# Substitutions in a minibinder against a NUDIX hydrolase

The target is a NUDIX hydrolase from Actinomycetes.

Target sequence: MATPDFVRELRTQVGSQLLFLPGVTALVFDDRGRLLLNRRSDTGNWAVLGGIVEPGEQPADAAAREVLEETGVRVAVERLVAVLTSEEVNYPNGDLAQFLSVVFRCRAVSGEARVADDESLEVGWFALDALPKLSERSLAVIACAAGDGPAWFRAPLS

Starting binder sequence: NEELVEELAEILLDLVEDEEHPDAQSLAGGFLDFFGVDLSSSSSSEETYAILYNFARDDLAGNPGPLRALVLIMRNPRRRARQ

A model of the two together, with the target as the first chain:
Amino acid sequence: MATPDFVRELRTQVGSQLLFLPGVTALVFDDRGRLLLNRRSDTGNWAVLGGIVEPGEQPADAAAREVLEETGVRVAVERLVAVLTSEEVNYPNGDLAQFLSVVFRCRAVSGEARVADDESLEVGWFALDALPKLSERSLAVIACAAGDGPAWFRAPLS
Amino acid sequence: NEELVEELAEILLDLVEDEEHPDAQSLAGGFLDFFGVDLSSSSSSEETYAILYNFARDDLAGNPGPLRALVLIMRNPRRRARQ
Repeated sequence: MATPDFVRELRTQVGSQLLFLPGVTALVFDDRGRLLLNRRSDTGNWAVLGGIVEPGEQPADAAAREVLEETGVRVAVERLVAVLTSEEVNYPNGDLAQFLSVVFRCRAVSGEARVADDESLEVGWFALDALPKLSERSLAVIACAAGDGPAWFRAPLS
Repeated sequence: NEELVEELAEILLDLVEDEEHPDAQSLAGGFLDFFGVDLSSSSSSEETYAILYNFARDDLAGNPGPLRALVLIMRNPRRRARQ
């Protein structure tokens, strides 16, 4: 997905400085328990699906929208998996961002997974025991989604 | 289920101490750091095991699933073949 208009406007005013933005991650499973991933155009790396929540949008709607836009897959958003603050992201153009990330488990309900925009090089389904290289953070939230517990959050510092 | 707690703690101990598979060791450490588990104060395998046991027990009591799923992911056949 392209940079949202509201982020583009912020950048005209603050440049590359750190922006703290609302993000979603969508952990999409098929009925065989495989996870949907995309290989990102900007990094060449496999990643979990997600994007930025736009003004006026609810996070679950953003999760479903991002999956549909990137892959053509329609999902049911089943539950909240985790809420966390991401690591800082340093984009190739020098922009800095960090996200309040809302993570959902989703179930694929229709559509054939495919590259549906130019932000992905590939899209695919992966068994949890055969995942491609992913960040430690991605693996942790995938683990949270595979369980049945309440949404995870880090306990506050004492 | 205490038996499951012990099994998970032993698997985690094996992973964090596996000098023959440094990628798996680093990944296990990063996962534990994500969940706030600090091993830096440990001075022995026995002390490390105790920390991991408490983490596994608390995880299963409060938010079951993440640890078991992580162990499955980290025991990827490519990494296990090196054991």

All structures and binding outcomes here are computed predictions, and none has been measured in an experiment.

## The loop leading into helix 4

Problem: N63D replaces a loop asparagine in the starting binder, whose placement on the target is too uncertain to assign contacts. How is predicted binding affected?

Solution: Positively, and by a large margin, so this variant becomes the running best. Asp63 rests against target Gly147 and hydrogen-bonds to the backbone of Asp148 and Gly149. A carboxylate is a good partner for backbone NH groups, which probably lets it anchor the binder on this target loop.

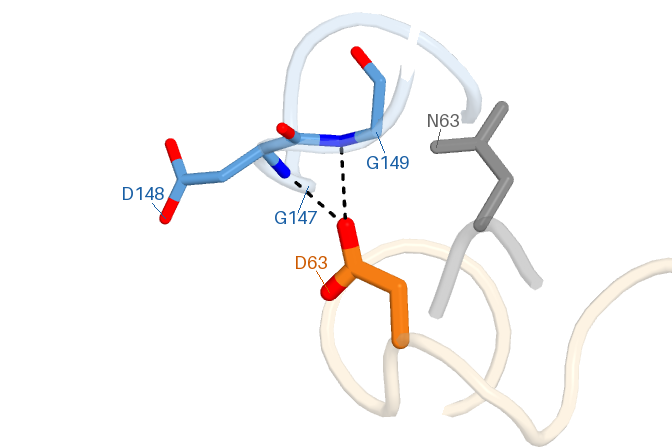
N63D beside target Gly147, Asp148 and Gly149 (blue), with the new side chain in orange and the old one, overlaid on the new pose, in gray. Throughout, dashed lines are the polar contacts of just the one model drawn; the discussion ignores those that don't recur across predictions.

Problem: P66K replaces a helix 4 proline that lies against target Ala143 and Gly147. I only have budget for variants predicted to improve binding. Does this one qualify?

Solution: It qualifies; predicted binding goes up, and P66K is carried forward. Lys66 meets target Ala143 and Cys144, and binder Ile73 gains Ala143, although binder Leu72 and Arg80 lose target Leu128 and Leu131, respectively. Removing the rigid proline may let helix 4 settle more favorably.

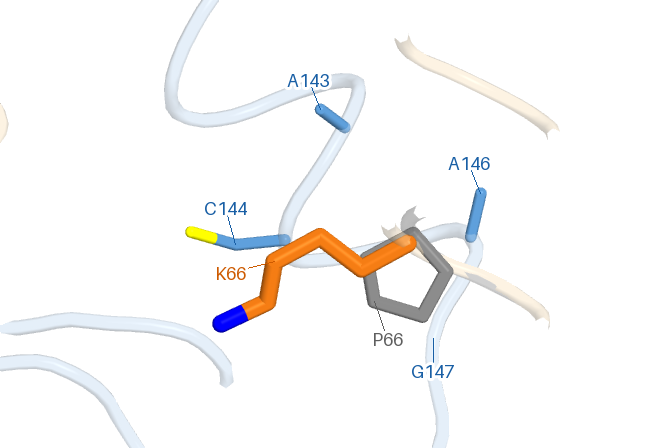
P66K with target Ala143, Cys144, Ala146 and Gly147.

## Helices 2 and 4 opposite the target's helix

Problem: F34M changes a helix 2 phenylalanine that contacts target Arg137, Ala140 and Trp152. Does it hurt predicted binding?

Solution: No, predicted binding is essentially unchanged, and Phe34 stays. Met34 keeps those partners and adds target Glu136, while binder Phe35 loses target Cys144. A flexible hydrophobic side chain seems able to stand in for the ring.

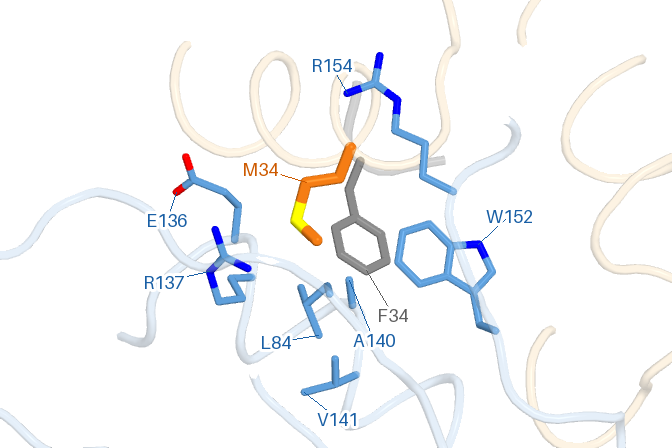
F34M among target residues including Glu136, Arg137, Ala140 and Trp152.

Problem: I73W replaces a helix 4 isoleucine that sits on target Leu139 and Ala143. Is it tolerated without loss of predicted affinity?

Solution: No, a great deal of predicted affinity is lost, so Ile73 stays. Trp73 keeps the old partners, adds target Leu131 and Ile142, and hydrogen-bonds to the backbone of Leu128. Binder Ala69 gains target Ala143, while binder Leu27 loses target Leu139. Despite the added contacts, the ring is probably too large for this hydrophobic patch and may displace its neighbors.

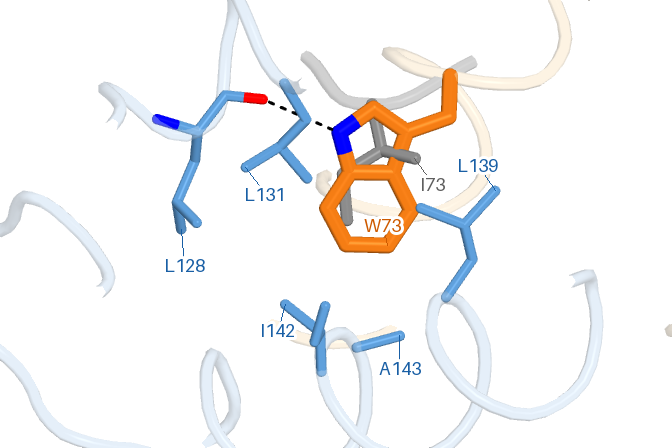
I73W with target Leu128, Leu131, Leu139, Ile142 and Ala143.

Problem: G65S adds a side chain early in helix 4, where glycine only grazes target Ala146 and Gly147. Does it reduce predicted binding?

Solution: No, predicted binding holds, and the running best is unchanged. Ser65 leans on target Gly147 and hydrogen-bonds to Asp148, but binder Asp63 now lies near the negative charge of that same aspartate. The new bond and the repulsion may cancel.

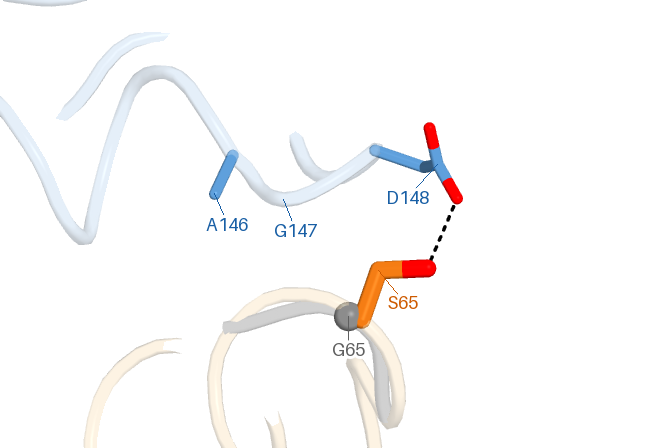
G65S with target Ala146, Gly147 and Asp148.

Problem: I73V shortens the helix 4 isoleucine that contacts target Leu139 and Ala143. Good or bad for predicted binding?

Solution: Bad, so Ile73 is kept. Val73 still reaches target Leu139 but not Ala143, while binder Leu72 regains target Leu128. Taken with the tryptophan variant, this suggests a space that fits isoleucine, with valine too small and tryptophan too big.

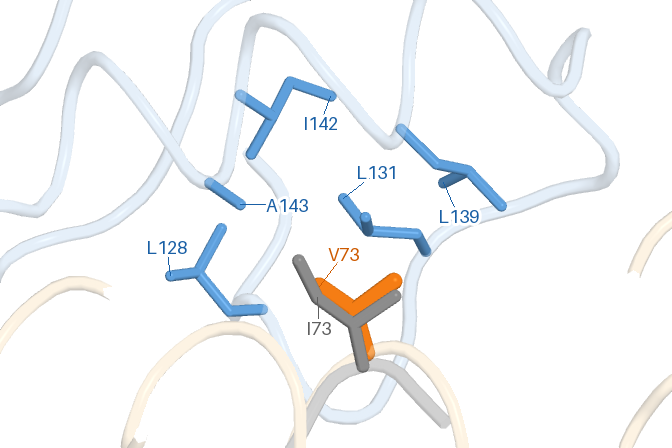
I73V with target residues including Leu139, Ile142 and Ala143.

Problem: G30S replaces a helix 2 glycine in faint contact with target Glu136. How is predicted binding affected?

Solution: It isn't, really, and Gly30 stays. Ser30 makes fuller contact with target Glu136, and binder Ala69 gains target Ala143, but binder Phe35 loses target Cys144. There appears to be room for a small polar side chain, though no net benefit.

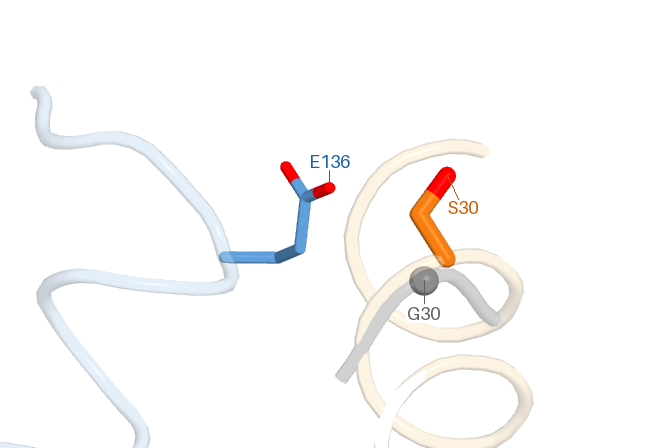
G30S beside target Glu136.

## Helices 3 and 4 and the loops before them

Problem: E47A removes a helix 3 glutamate that has no consistent partner on the target. If I can only afford variants with better predicted binding, does it make the cut?

Solution: It doesn't; predicted binding is flat, and Glu47 stays. Ala47 finds no partner either, which probably explains the result. Binder Leu72 picks up target Leu128 to no evident effect.

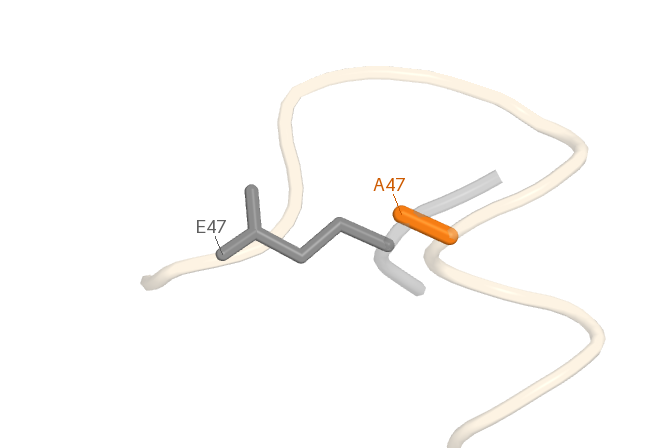
E47A, with no target residue near enough to show.

Problem: L70S puts a small polar residue in place of a helix 4 leucine that rests on target Ala143. Does it hurt predicted binding?

Solution: No, it is predicted to help, and L70S joins the running best. Ser70 only brushes target Ala143, but binder Phe31 now reaches that alanine, while binder Leu72 and Ile73 gain target Leu128 and Ile142, respectively. The leucine's bulk may have been holding these neighbors away from the target.

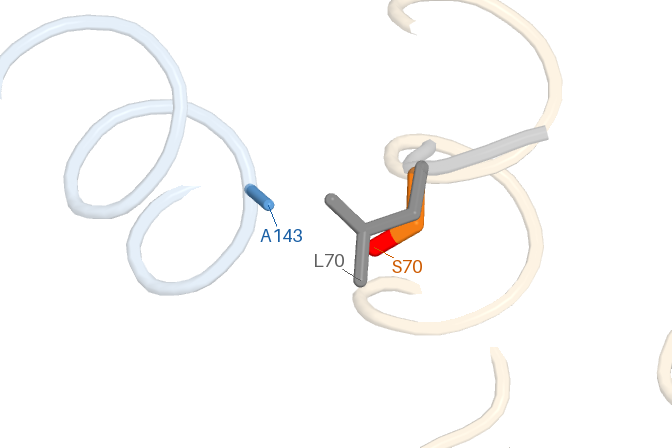
L70S beside target Ala143.

Problem: S42A changes a binder loop serine that makes no lasting contact with the target. Is it tolerated without loss of predicted affinity?

Solution: Yes, with predicted affinity about unchanged, and the running best keeps Ser42. Ala42 does not engage the target either, so the hydroxyl probably matters little to the interface.

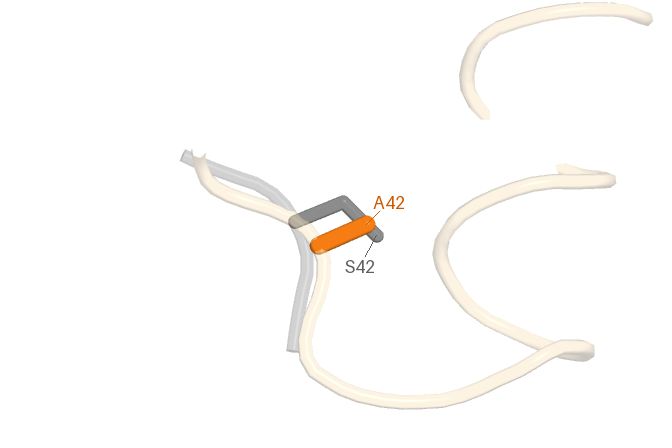
S42A, with no target residue close enough to draw.

Problem: N76E replaces a helix 4 asparagine that contacts target Asp129 and hydrogen-bonds to the backbone of Leu131. Does it reduce predicted binding?

Solution: No, predicted binding holds, though without a gain Asn76 stays. Glu76 loses the hydrogen bond and only skims target Asp129 and Leu131. That bond therefore seems dispensable.

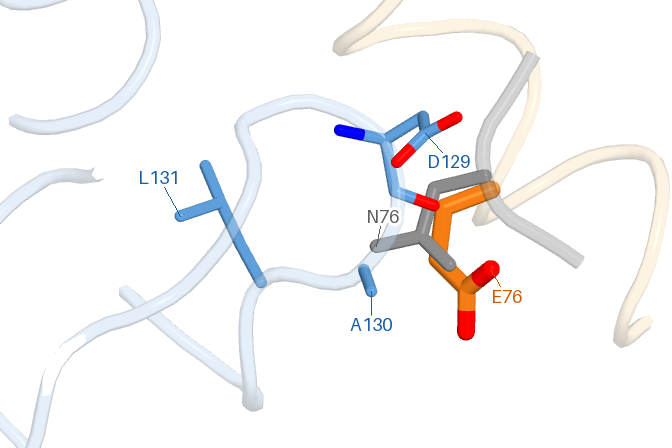
N76E with target Asp129, Ala130 and Leu131.

Problem: R82K swaps an arginine near the end of helix 4, close to the like charge of target Lys133. Good or bad for predicted binding?

Solution: Neither good nor bad, and Arg82 remains. Lys82 is still positive but has no persistent target contact. Any repulsion at the tip of the binder was probably weak to begin with.

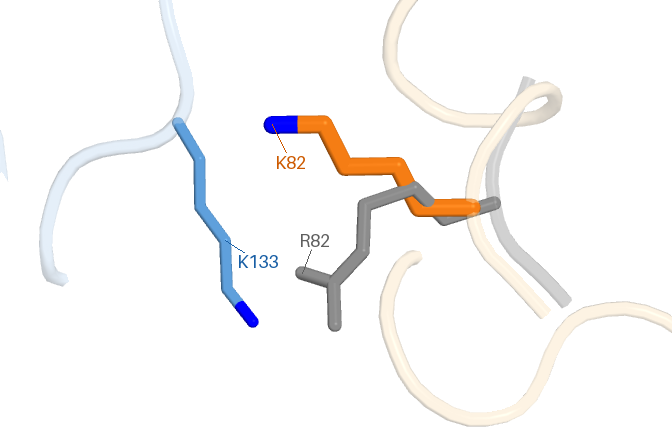
R82K with target Lys133.

Problem: D63K reverses the charge of the binder's loop aspartate, which touches target Gly147 and hydrogen-bonds to the backbone of Asp148 and Gly149. How is predicted binding affected?

Solution: Negatively, and severely, so Asp63 is kept. Lys63 loses those bonds and lies against target Pro150 instead. Binder Phe34, Lys66 and Leu72 also lose target Val141, Ala143 and Leu128, respectively. A positive charge might seem suited to target Asp148, but the loop's backbone apparently needs a strong hydrogen-bond acceptor. Asparagine is a weaker one than aspartate, and the charged lysine side chain cannot accept at all.

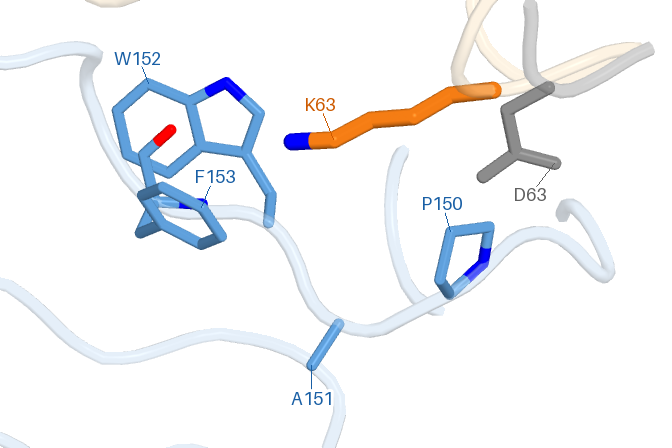
D63K with target Pro150, Ala151, Trp152 and Phe153, the old binder overlaid on the new pose.

## Helices 4 and 2 along target Leu128 to Ala146

Problem: A69I enlarges a helix 4 alanine that lightly touches target Leu128, Ala143 and Ala146. My budget covers only predicted improvements in binding. Does it qualify?

Solution: It doesn't; predicted binding goes down, and Ala69 stays. Ile69 presses on target Leu128 and Ala146, but binder Ile73 loses target Ala143. The branched side chain may act as a wedge, lifting the next helical turn.

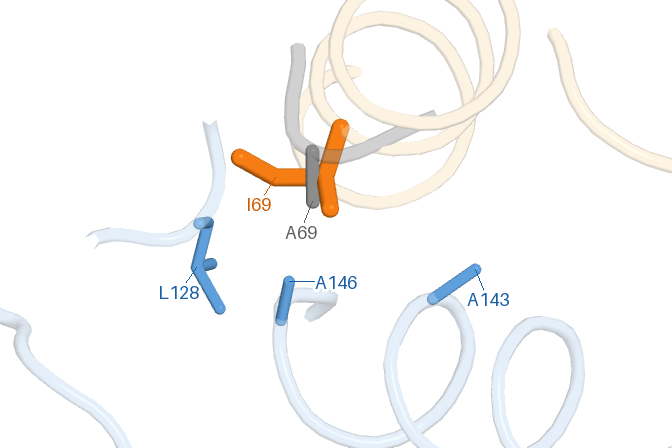
A69I with target Leu128, Ala143 and Ala146.

Problem: P77V replaces a proline within helix 4 that just reaches target Asp129. Does it hurt predicted binding?

Solution: No, predicted binding improves, and P77V is carried forward. Val77 makes only glancing contact with target Leu139, while binder Leu27 gains target Ser135. These small changes hardly explain the gain. It may come from a more regular helix, since valine supplies the backbone NH that proline lacks.

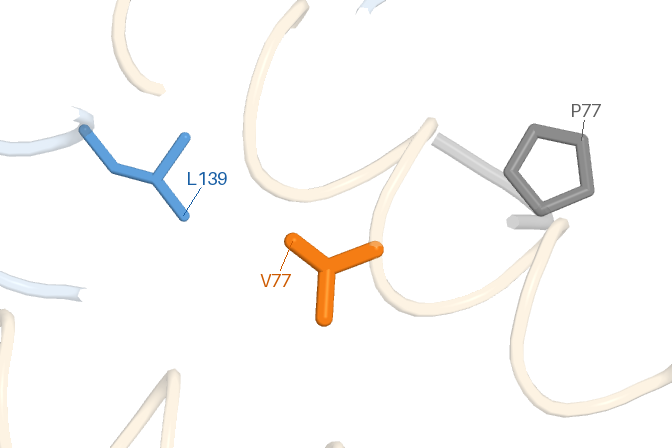
P77V near target Leu139, the old binder overlaid on the new pose.

Problem: N76Y replaces the helix 4 asparagine that now contacts target Asp129 and Ala130 and hydrogen-bonds to the backbone of Leu131. Is it tolerated without loss of predicted affinity?

Solution: No, predicted affinity is lost, and Asn76 stays. Tyr76 keeps those interactions and also lies against target Leu131. However, binder Arg80 moves from target Pro132 to Lys133, and binder Leu27 and Leu72 lose target Ser135 and Leu128, respectively. Since glutamate is tolerated here, the likely trouble is the ring's bulk disturbing other contacts.

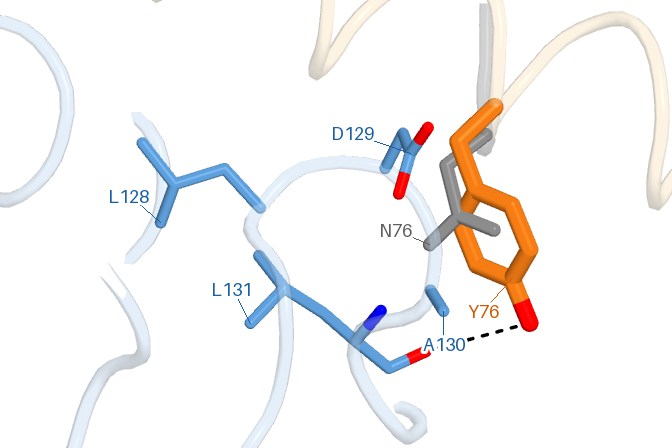
N76Y with target Leu128, Asp129, Ala130 and Leu131.

Problem: L27N puts an amide in place of a helix 2 leucine that sits against target Ser135 and Glu136. Does it reduce predicted binding?

Solution: No, predicted binding holds, and the running best keeps Leu27. Asn27 trades those partners for target Leu139, suggesting that this position does not depend on a hydrophobic side chain.

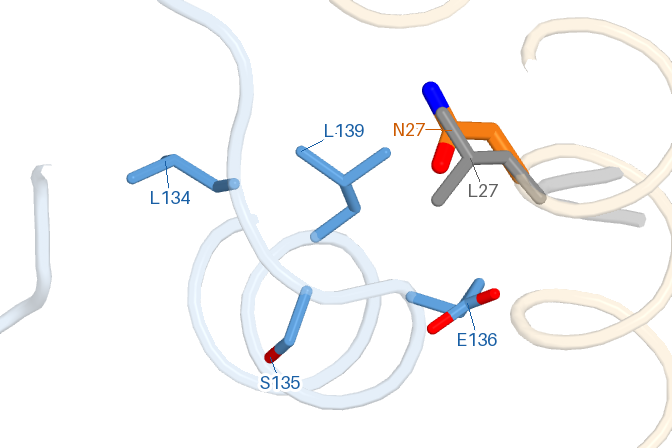
L27N with target Leu134, Ser135, Glu136 and Leu139.

Problem: R80F replaces a helix 4 arginine that lies on target Pro132. Good or bad for predicted binding?

Solution: Neither, so Arg80 stays. Phe80 only grazes target Leu131, and binder Leu27 loses target Ser135. The ring seems to find no pocket, and the lost contacts probably contribute little.

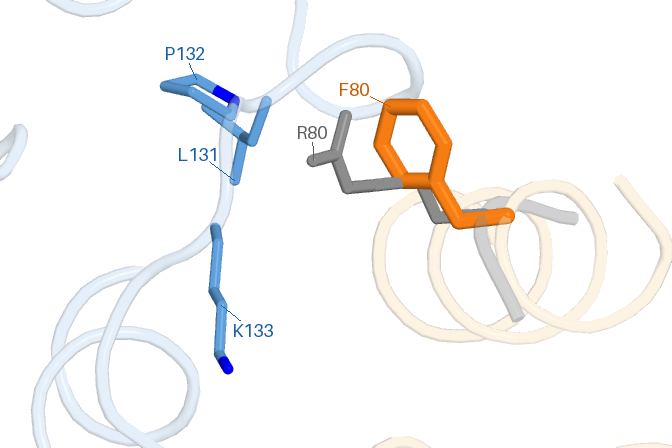
R80F with target Leu131, Pro132 and Lys133.

## The whole interface

The best design overall carries N63D/P66K/L70S/P77V. It is predicted to bind far better than the start, and its interface is modelled with confidence.

Final binder sequence: NEELVEELAEILLDLVEDEEHPDAQSLAGGFLDFFGVDLSSSSSSEETYAILYNFARDDLAGDPGKLRASVLIMRNVRRRARQ

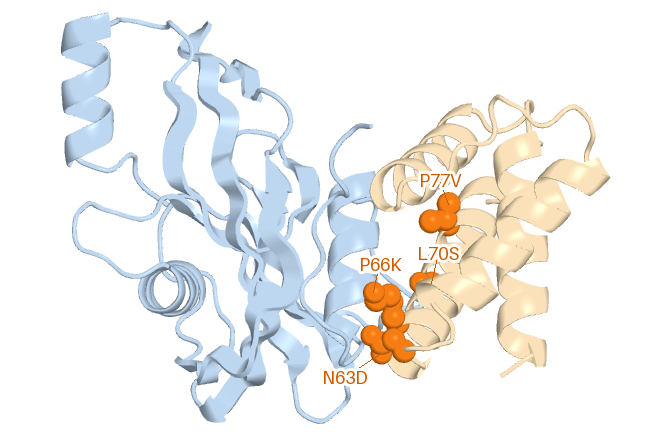
The final complex, with the target in pale blue, the binder in pale orange and the side chains that differ from the start as orange spheres.

The predictions favor, above all, aspartate at binder position 63, where it can hydrogen-bond to the backbone of target Asp148 and Gly149. They also favor a medium-sized hydrophobic residue at 73, with isoleucine fitting against target Leu139, Ile142 and Ala143. Binder Phe31, Phe34 and Phe35 cover the adjoining surface around target Ala140 and Trp152, and methionine serves about as well at 34. The backbone of binder Asp33 and Phe34 hydrogen-bonds to target Arg154.

Along helix 4, the predictions favor small side chains at 69 and 70, and lysine and valine over the prolines at 66 and 77. Binder Leu72 and Asn76 meet the target loop from Leu128 to Leu131. Binder positions 27, 30, 42, 47, 65, 80 and 82 are indifferent to the one substitution tried at each.

The choices to avoid are lysine at 63, tryptophan or valine at 73, isoleucine at 69 and tyrosine at 76. A larger side chain can gain contacts of its own while costing its neighbors theirs, so the predictions favor sizes that let both binder helices lie against the target together.